The starting design is a 124-residue nanobody (VHH) directed at the divalent-cation tolerance protein CutA from Planctomycetota. All structures and binding outcomes described here come from computation, and none has been measured. Residues are numbered sequentially along each chain, without an antibody numbering scheme.

Target sequence: MSDRVDDLAEDMANGLAYVTTTVANLDDAEKLAGELVSQSLAACVQIDGPITSHYRWAGKVQTSSEYRLSIKTSQKAWPRLLSKLPKMHPYEEPEIIMTKIDQFSPGYGSWVIDQTT

Starting nanobody: EVQLLESGGGEVQPGGSLRLSCAASGFTFSRSGMSWYRQAPGKQREWVSYIRASGTTNYAESVKGRFTISRDNAKNTLYLQMSSLRAEDTAVYYCAKREGSGRIPIGSLAGLVWGQGTLVTVKP

Structure prediction before any mutation:
Amino acid sequence: MSDRVDDLAEDMANGLAYVTTTVANLDDAEKLAGELVSQSLAACVQIDGPITSHYRWAGKVQTSSEYRLSIKTSQKAWPRLLSKLPKMHPYEEPEIIMTKIDQFSPGYGSWVIDQTT
Amino acid sequence: EVQLLESGGGEVQPGGSLRLSCAASGFTFSRSGMSWYRQAPGKQREWVSYIRASGTTNYAESVKGRFTISRDNAKNTLYLQMSSLRAEDTAVYYCAKREGSGRIPIGSLAGLVWGQGTLVTVKP
Repeated sequence: MSDRVDDLAEDMANGLAYVTTTVANLDDAEKLAGELVSQSLAACVQIDGPITSHYRWAGKVQTSSEYRLSIKTSQKAWPRLLSKLPKMHPYEEPEIIMTKIDQFSPGYGSWVIDQTT
Repeated sequence: EVQLLESGGGEVQPGGSLRLSCAASGFTFSRSGMSWYRQAPGKQREWVSYIRASGTTNYAESVKGRFTISRDNAKNTLYLQMSSLRAEDTAVYYCAKREGSGRIPIGSLAGLVWGQGTLVTVKP
């Protein structure tokens, strides 16, 4: 077997990943989303916002306006994404969290895997 | 209490090199991101470089490729290796620790604890 059929089946079994991060403004969100897709770290990045974030920083509760990036990638690509995203990100310690996607439509799954190899 | 003490500054010729050090105490150094900033006479302090606890680094465009930030967690020491120095690099260099971390842009001046600074002079 010399084609991708065995590799695709293994990648499909490993599954997909849903990753989130946030940035302060739309320009940063669009730049980061474009870089993630162009480097094959994500198949698709959706930008939501503005959102309001409440958090404690420097002893005070802060409120800020942010944009959320919803990153669709593969489990296989996740270690590479986790390694590179901090270097690309405009924050010191950004939100970078992953949820496994165990179930997905087959055509969508194969497309995500193809885009992140 | 957080204490930061920079050293290693001095005079150099253009194209020369210097290695700055920052001795840190009063916090868990190995779990903290650390920065270098600099301030030329009459100018605002500007960000130079950032290193995370993980070791991941970021650089200001003006120093990228010439400066290297590093850390030695066993010695609680932050370093800045500067090479290919130019006259515009003349400044007081400050080691800085952010009070808190997370959703703050790299290079922000907010919430920093500073050292006393060390002077770097690159001769014209």

The nanobody meets CutA through CDR2 and CDR3. In CDR2, Tyr50 rests against target Glu92, Thr56 lies on target Lys87, and Arg52 hydrogen-bonds to the target backbone at Pro86, Tyr91 and Glu92. In CDR3, Arg98 forms a salt bridge with target Glu92 and leans on target Trp57, while Arg103 pairs with target Glu66. Gly102, Ile104 and Ile106 of the same loop make backbone-to-backbone hydrogen bonds with the target's Glu93, Glu92 and Pro90, respectively.

Each variant is built on the best design so far, called the parent, and compared with it.

## Variant 1: E99D+P105A

With E99D+P105A in CDR3, predicted affinity stays about level. Both positions only graze the target before and after mutation, 99 near target Trp57 and 105 near target Pro90 and Tyr91. Shortening the acid and removing the proline ring therefore seem to disturb little. The starting design remains the parent.

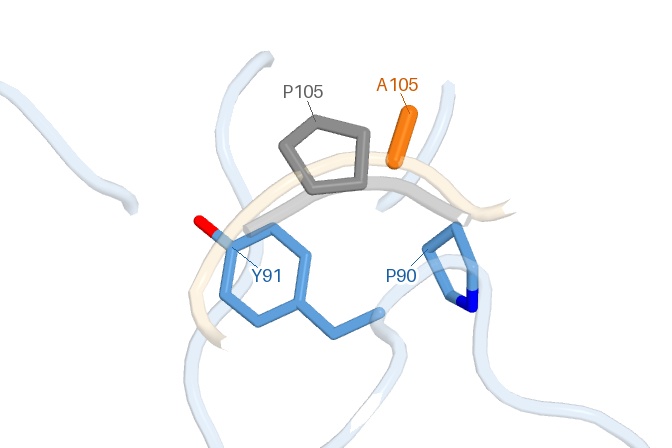
P105A beside target Pro90 and Tyr91, with the old side chain in gray, the new one in orange and target residues in blue. The close-ups each come from a single predicted structure, whose polar contacts are dashed; the text counts only contacts that most of the models share.

## Variant 2: R103V

R103V raises predicted affinity. The arginine lies against target Tyr55 and Tyr91 and forms a salt bridge with target Glu66. Valine gives up that bridge and settles against target Tyr55 and Glu66. Nearby, binder Arg98 leaves target Trp57, while binder Glu99 moves onto it and gains hydrogen bonds involving target Trp57 and Ala58.

An exposed salt bridge often earns little once desolvation and lost flexibility are paid for, so a compact hydrophobic residue may suit this aromatic patch better. R103V is carried forward.

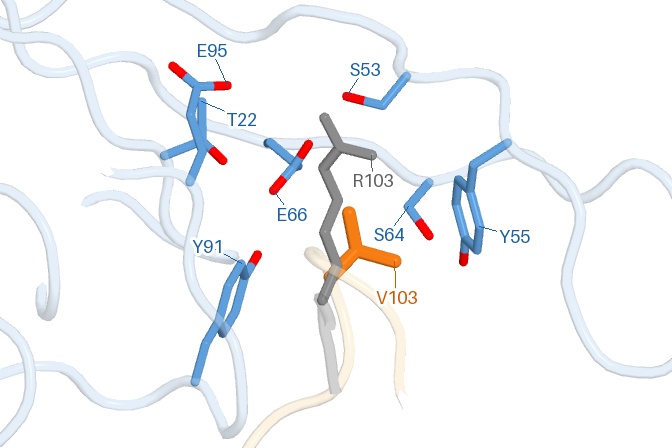
R103V among target residues including Tyr55, Glu66 and Tyr91.

## Variant 3: T56S+I106K

Predicted affinity rises with T56S+I106K. In CDR2, Ser56 loses the threonine's contact with target Lys87, which binder Asn58 now touches. In CDR3, Lys106 keeps the isoleucine's backbone bond to target Pro90 and its packing along target Pro90 to Glu92, and adds hydrogen bonds to the target backbone at Pro86 and His89.

Here a target helix gives way to a loop, and the free carbonyls at such helix ends are good partners for a lysine's amino group. That makes Lys106 a plausible contributor, although this variant cannot separate the two mutations. Both pass into the parent.

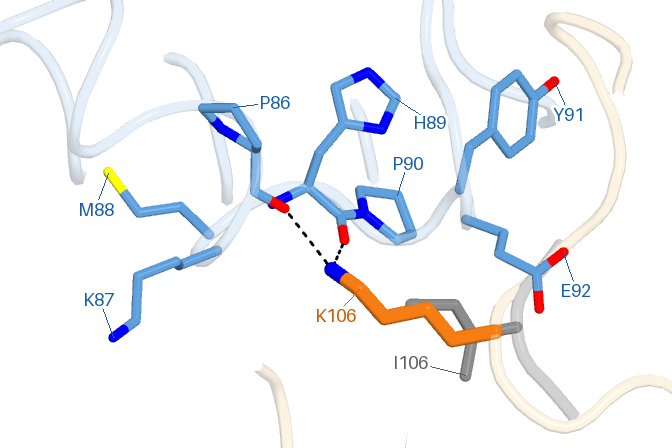
I106K alongside the target stretch from Pro86 to Glu92.

## Variant 4: R52E

The CDR2 charge reversal R52E makes predicted affinity fall steeply. In the parent, Arg52 lies against target Pro86 and Glu93 and hydrogen-bonds to the backbone of target Glu92. The variant cannot be placed reliably on the target, so its contacts are unknown. Glutamate cannot donate the arginine's hydrogen bond and is probably repelled by the target's neighboring acids. Arg52 stays.

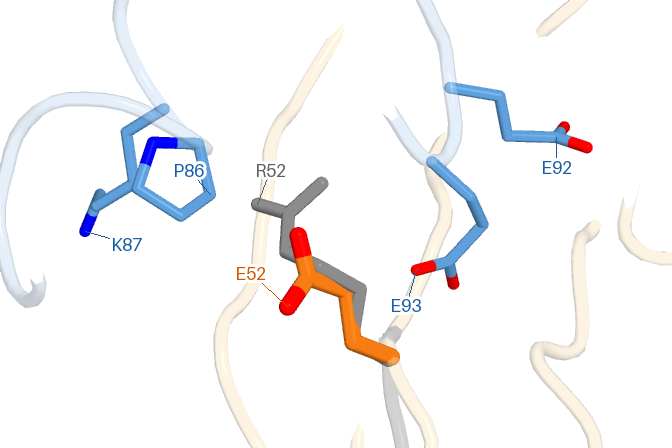
R52E, superimposed on the parent's pose, near target Pro86, Lys87, Glu92 and Glu93.

## Variant 5: G102F+A110G

G102F+A110G, both in CDR3, lowers predicted affinity. Phe102 presses on target Glu93, where glycine only skims the surface, and position 110 remains at the fringe of target Trp57. Meanwhile binder Asn58 loses its contact with target Lys87, and binder Arg98 its regained contact with target Trp57. The bulky ring may shift the loop, or the new glycine may loosen it. Neither mutation is kept.

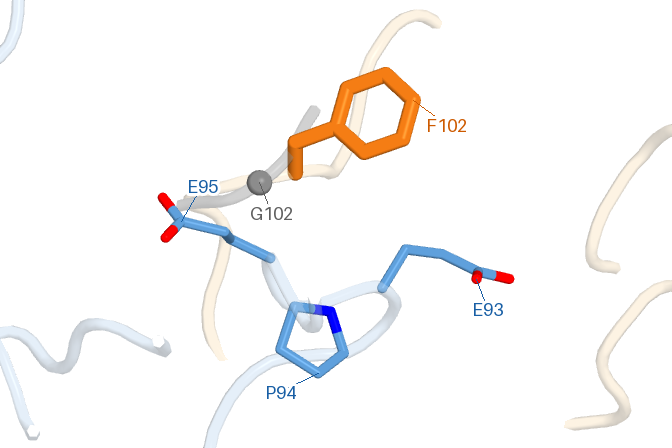
G102F next to target Glu93, Pro94 and Glu95.

## Variant 6: G100Y

G100Y leaves predicted affinity essentially unchanged. This CDR3 glycine hardly reaches target Trp57, whereas tyrosine lies on target Glu93 and hydrogen-bonds to its backbone. Hydrogen bonds also appear between binder Thr57 and target Lys87, and between binder Lys106 and target Tyr91. The contacts do not explain the flat result, a reminder that a busier interface need not be a better one. The parent keeps Gly100.

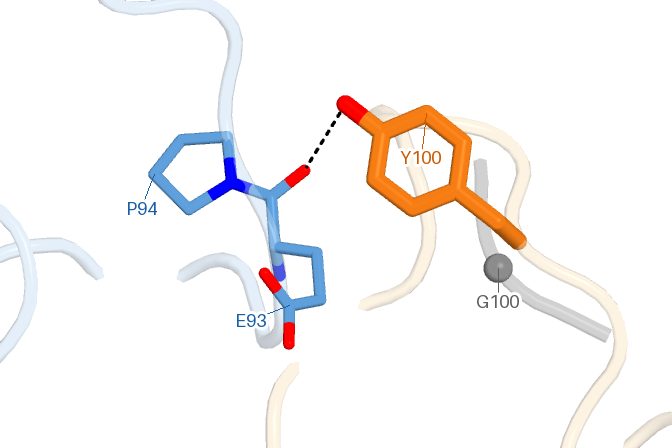
G100Y with target Glu93 and Pro94.

## Variant 7: Y50S+T57Y

The CDR2 pair Y50S+T57Y brings a large fall in predicted affinity. The parent's Tyr50 covers target Glu92 and Glu93 and hydrogen-bonds to the latter, while the short serine scarcely reaches Glu92. Binder position 57 only brushes target Lys87 with either side chain. Losing Tyr50 is the likelier cause, though neither mutation is tested alone. The parent is unchanged.

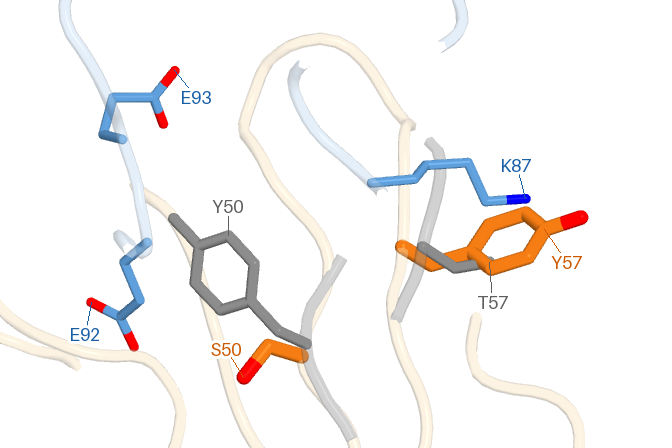
Y50S+T57Y facing target Lys87, Glu92 and Glu93.

## Variant 8: V103P+K106I

Under V103P+K106I, predicted affinity falls sharply. Pro103 still touches target Tyr91 but lets go of target Tyr55. Restoring isoleucine at 106 preserves the backbone bond to target Pro90 but removes the bonds to target Pro86 and His89. Binder Tyr50 also loses its hold on target Glu93, and new contacts from binder Arg52, Asn58 and Arg98 apparently fail to compensate. Both mutations remove interactions, so both may share the blame, and both are dropped.

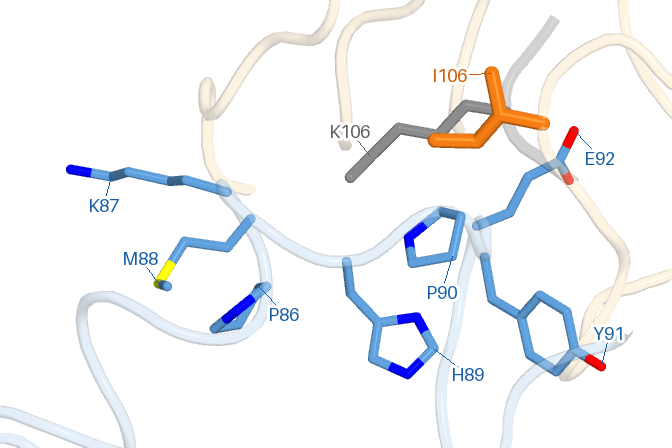
K106I against target residues Pro86 through Glu92.

## Variant 9: G100Y+G102P

G100Y+G102P produces a rise in predicted affinity. Tyr100 again rests on target Glu93 and bonds to its backbone, and Pro102, like the glycine before it, makes only glancing contact. Binder Thr57 gains a backbone hydrogen bond to target Lys87, while binder Asn58 no longer packs against that residue.

Because G100Y alone is neutral on the same parent, the gain appears to need the proline, either by itself or together with the tyrosine. Replacing flexible glycines may hold CDR3 closer to its bound shape, lowering the cost of ordering it. This variant becomes the parent.

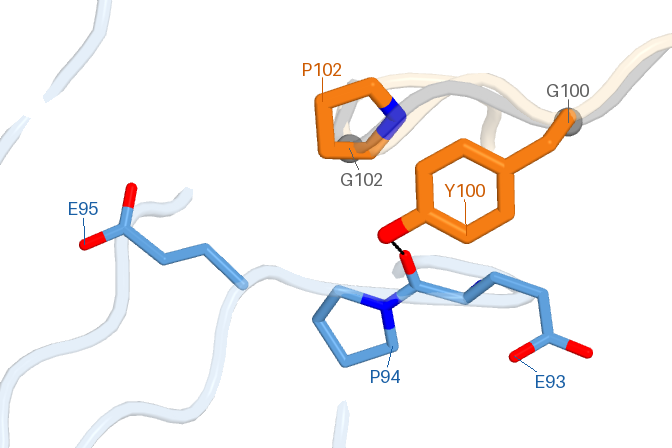
G100Y+G102P near target Glu93, Pro94 and Glu95.

## Variant 10: S101Y+K106F

With S101Y+K106F, predicted affinity falls far below the parent's. Tyr101 keeps the serine's contact with target Trp57 and adds packing and a hydrogen bond with target Tyr55, although binder Ile104 slips off Trp57. Phe106 lies along target Pro90 to Glu92 but cannot make the lysine's bonds to the target backbone at Pro86, His89 and Tyr91. Added aromatic surface seems a poor trade for those bonds, and Tyr101 may carry a cost of its own. The pair is discarded.

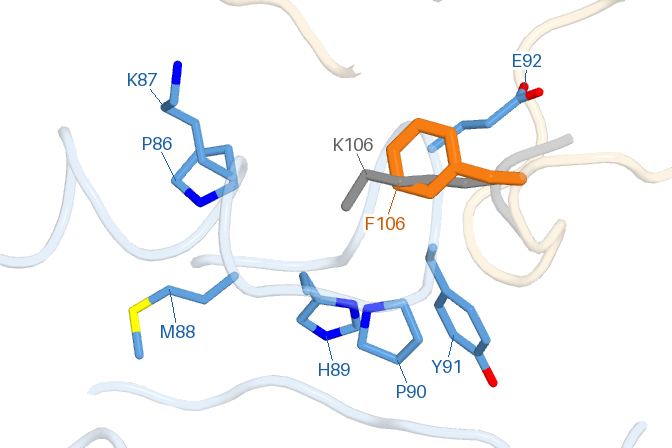
K106F beside the target segment from Pro86 to Glu92.

## Variant 11: Y50Q+Y100K

Replacing two tyrosines through Y50Q+Y100K lowers predicted affinity greatly. Both parent rings lie against target Glu93 and form hydrogen bonds with it. Gln50 only grazes target Glu92, and Lys100 makes just faint contact with target Trp57 and Glu93. The bond from binder Thr57 to target Lys87 also disappears. The loss cannot be divided between the mutations, but a positive charge placed near an acid clearly does not guarantee a salt bridge. Both tyrosines stay.

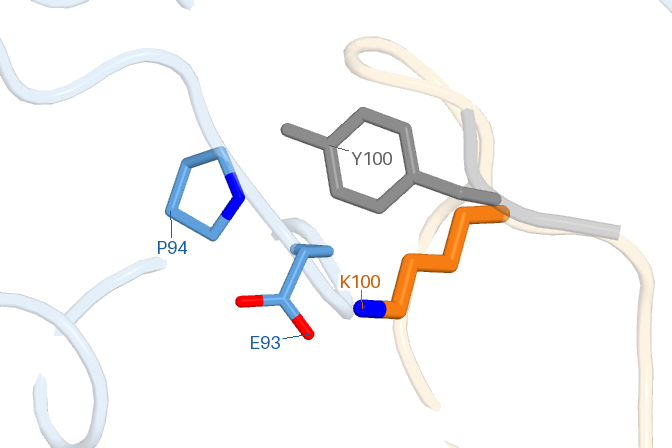
Y100K close to target Glu93 and Pro94.

## Variant 12: R98K+G111L

R98K+G111L, in CDR3, causes a severe fall in predicted affinity. In the parent, Arg98 both leans on target Trp57 and pairs with target Glu92, while Gly111 sits at the edge of that tryptophan. No dependable bound arrangement emerges for the variant. Lysine keeps the charge but lacks the flat guanidinium group that suits an aromatic ring and a carboxylate at once, and leucine may crowd a space that fits glycine. Either could be responsible, and neither is retained.

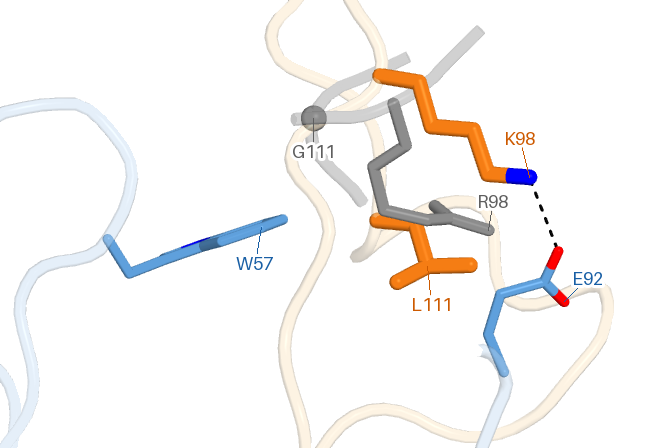
R98K+G111L with target Trp57 and Glu92.

## Variant 13: N58E+K106I

For N58E+K106I, predicted affinity falls. In CDR2, Asn58 hydrogen-bonds to the backbone of target Lys87, whereas Glu58, with no side-chain donor, merely skirts target Pro86 and Lys87. Ile106 packs along the target loop but forfeits the lysine's side-chain hydrogen bonds. Both mutations withdraw donors from the region where the target helix ends, which plausibly accounts for the decline. The parent stands.

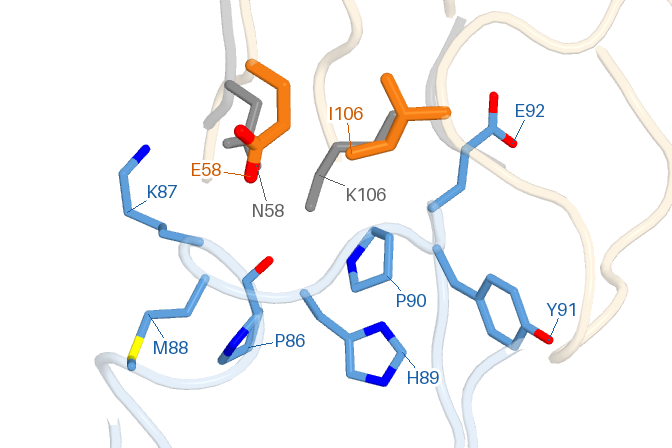
N58E+K106I around target residues Pro86 to Glu92.

## Variant 14: A110E

A110E makes no appreciable difference to predicted affinity. The longer glutamate rests against target Trp57, which alanine only just reaches. This position appears peripheral, and any benefit from the contact may be offset by bringing a charge beside the ring. Ala110 is kept.

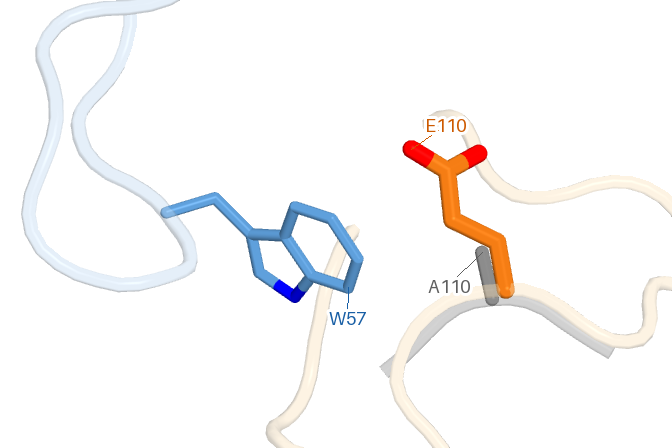
A110E next to target Trp57.

## Variant 15: K106V

K106V lowers predicted affinity. Valine retains the backbone bond to target Pro90 and the contact with target Glu92. It loses the packing on target Tyr91 and the hydrogen bonds to the target backbone at Pro86, His89 and Tyr91. As a single mutation, it isolates the value of the lysine side chain and agrees with the declines seen in the pairs containing K106I or K106F. Lys106 stays.

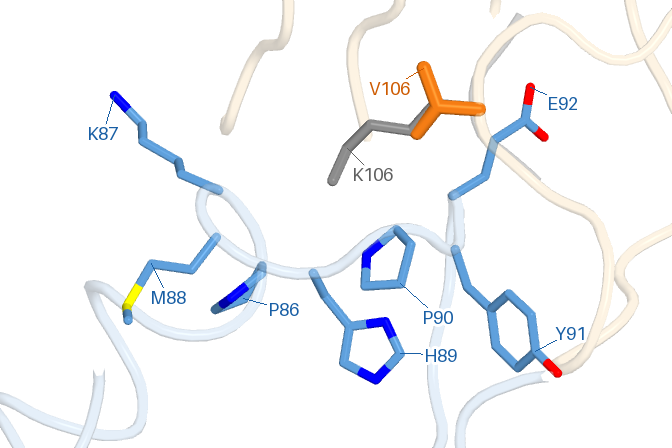
K106V along the target from Pro86 to Glu92.

## What CutA asks of a binder

The best design is variant 9, which carries T56S+G100Y+G102P+R103V+I106K. Its predicted affinity is far above that of the starting design, and its interface is modelled with confidence.

Final nanobody: EVQLLESGGGEVQPGGSLRLSCAASGFTFSRSGMSWYRQAPGKQREWVSYIRASGSTNYAESVKGRFTISRDNAKNTLYLQMSSLRAEDTAVYYCAKREYSPVIPKGSLAGLVWGQGTLVTVKP

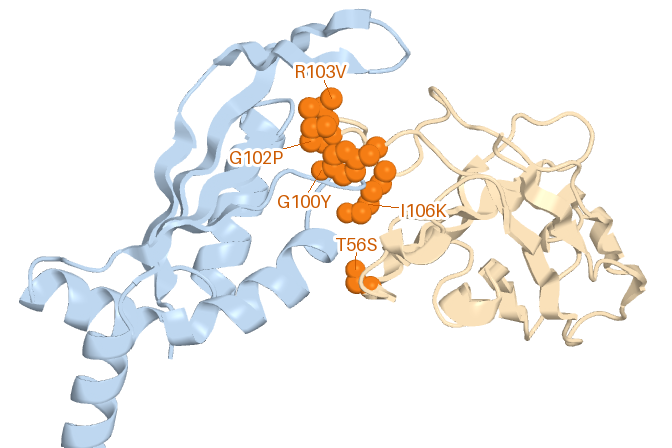
The whole final complex, with the target in pale blue, the binder in pale orange and side chains that differ from the start as orange spheres.

The predictions favor a binder that supplies hydrogen bonds to the target backbone from Pro86 to Glu93. Binder positions 104 and 106 pair with it main chain to main chain, and 106 does best with lysine, a long, positively charged donor that reaches the helix end. Binder Arg52 also has direct support from a single mutation, and Asn58 adds a neutral donor nearby.

Around the target's Glu92, Glu93 and Trp57, the predictions favor tyrosine at binder position 50 and arginine at 98, though that evidence comes from paired mutations. Within CDR3, they prefer a compact valine at 103 against target Tyr55 and Tyr91, and proline at 102 alongside tyrosine at 100.

They argue against an acid at binder position 52 and against hydrophobic replacements at 106. More tentatively, they disfavor smaller side chains at 50, glutamate at 58, a bulky ring at 102 and proline at 103. Extra contact alone, as from Glu110 or from Tyr100 without the proline, brings no predicted gain.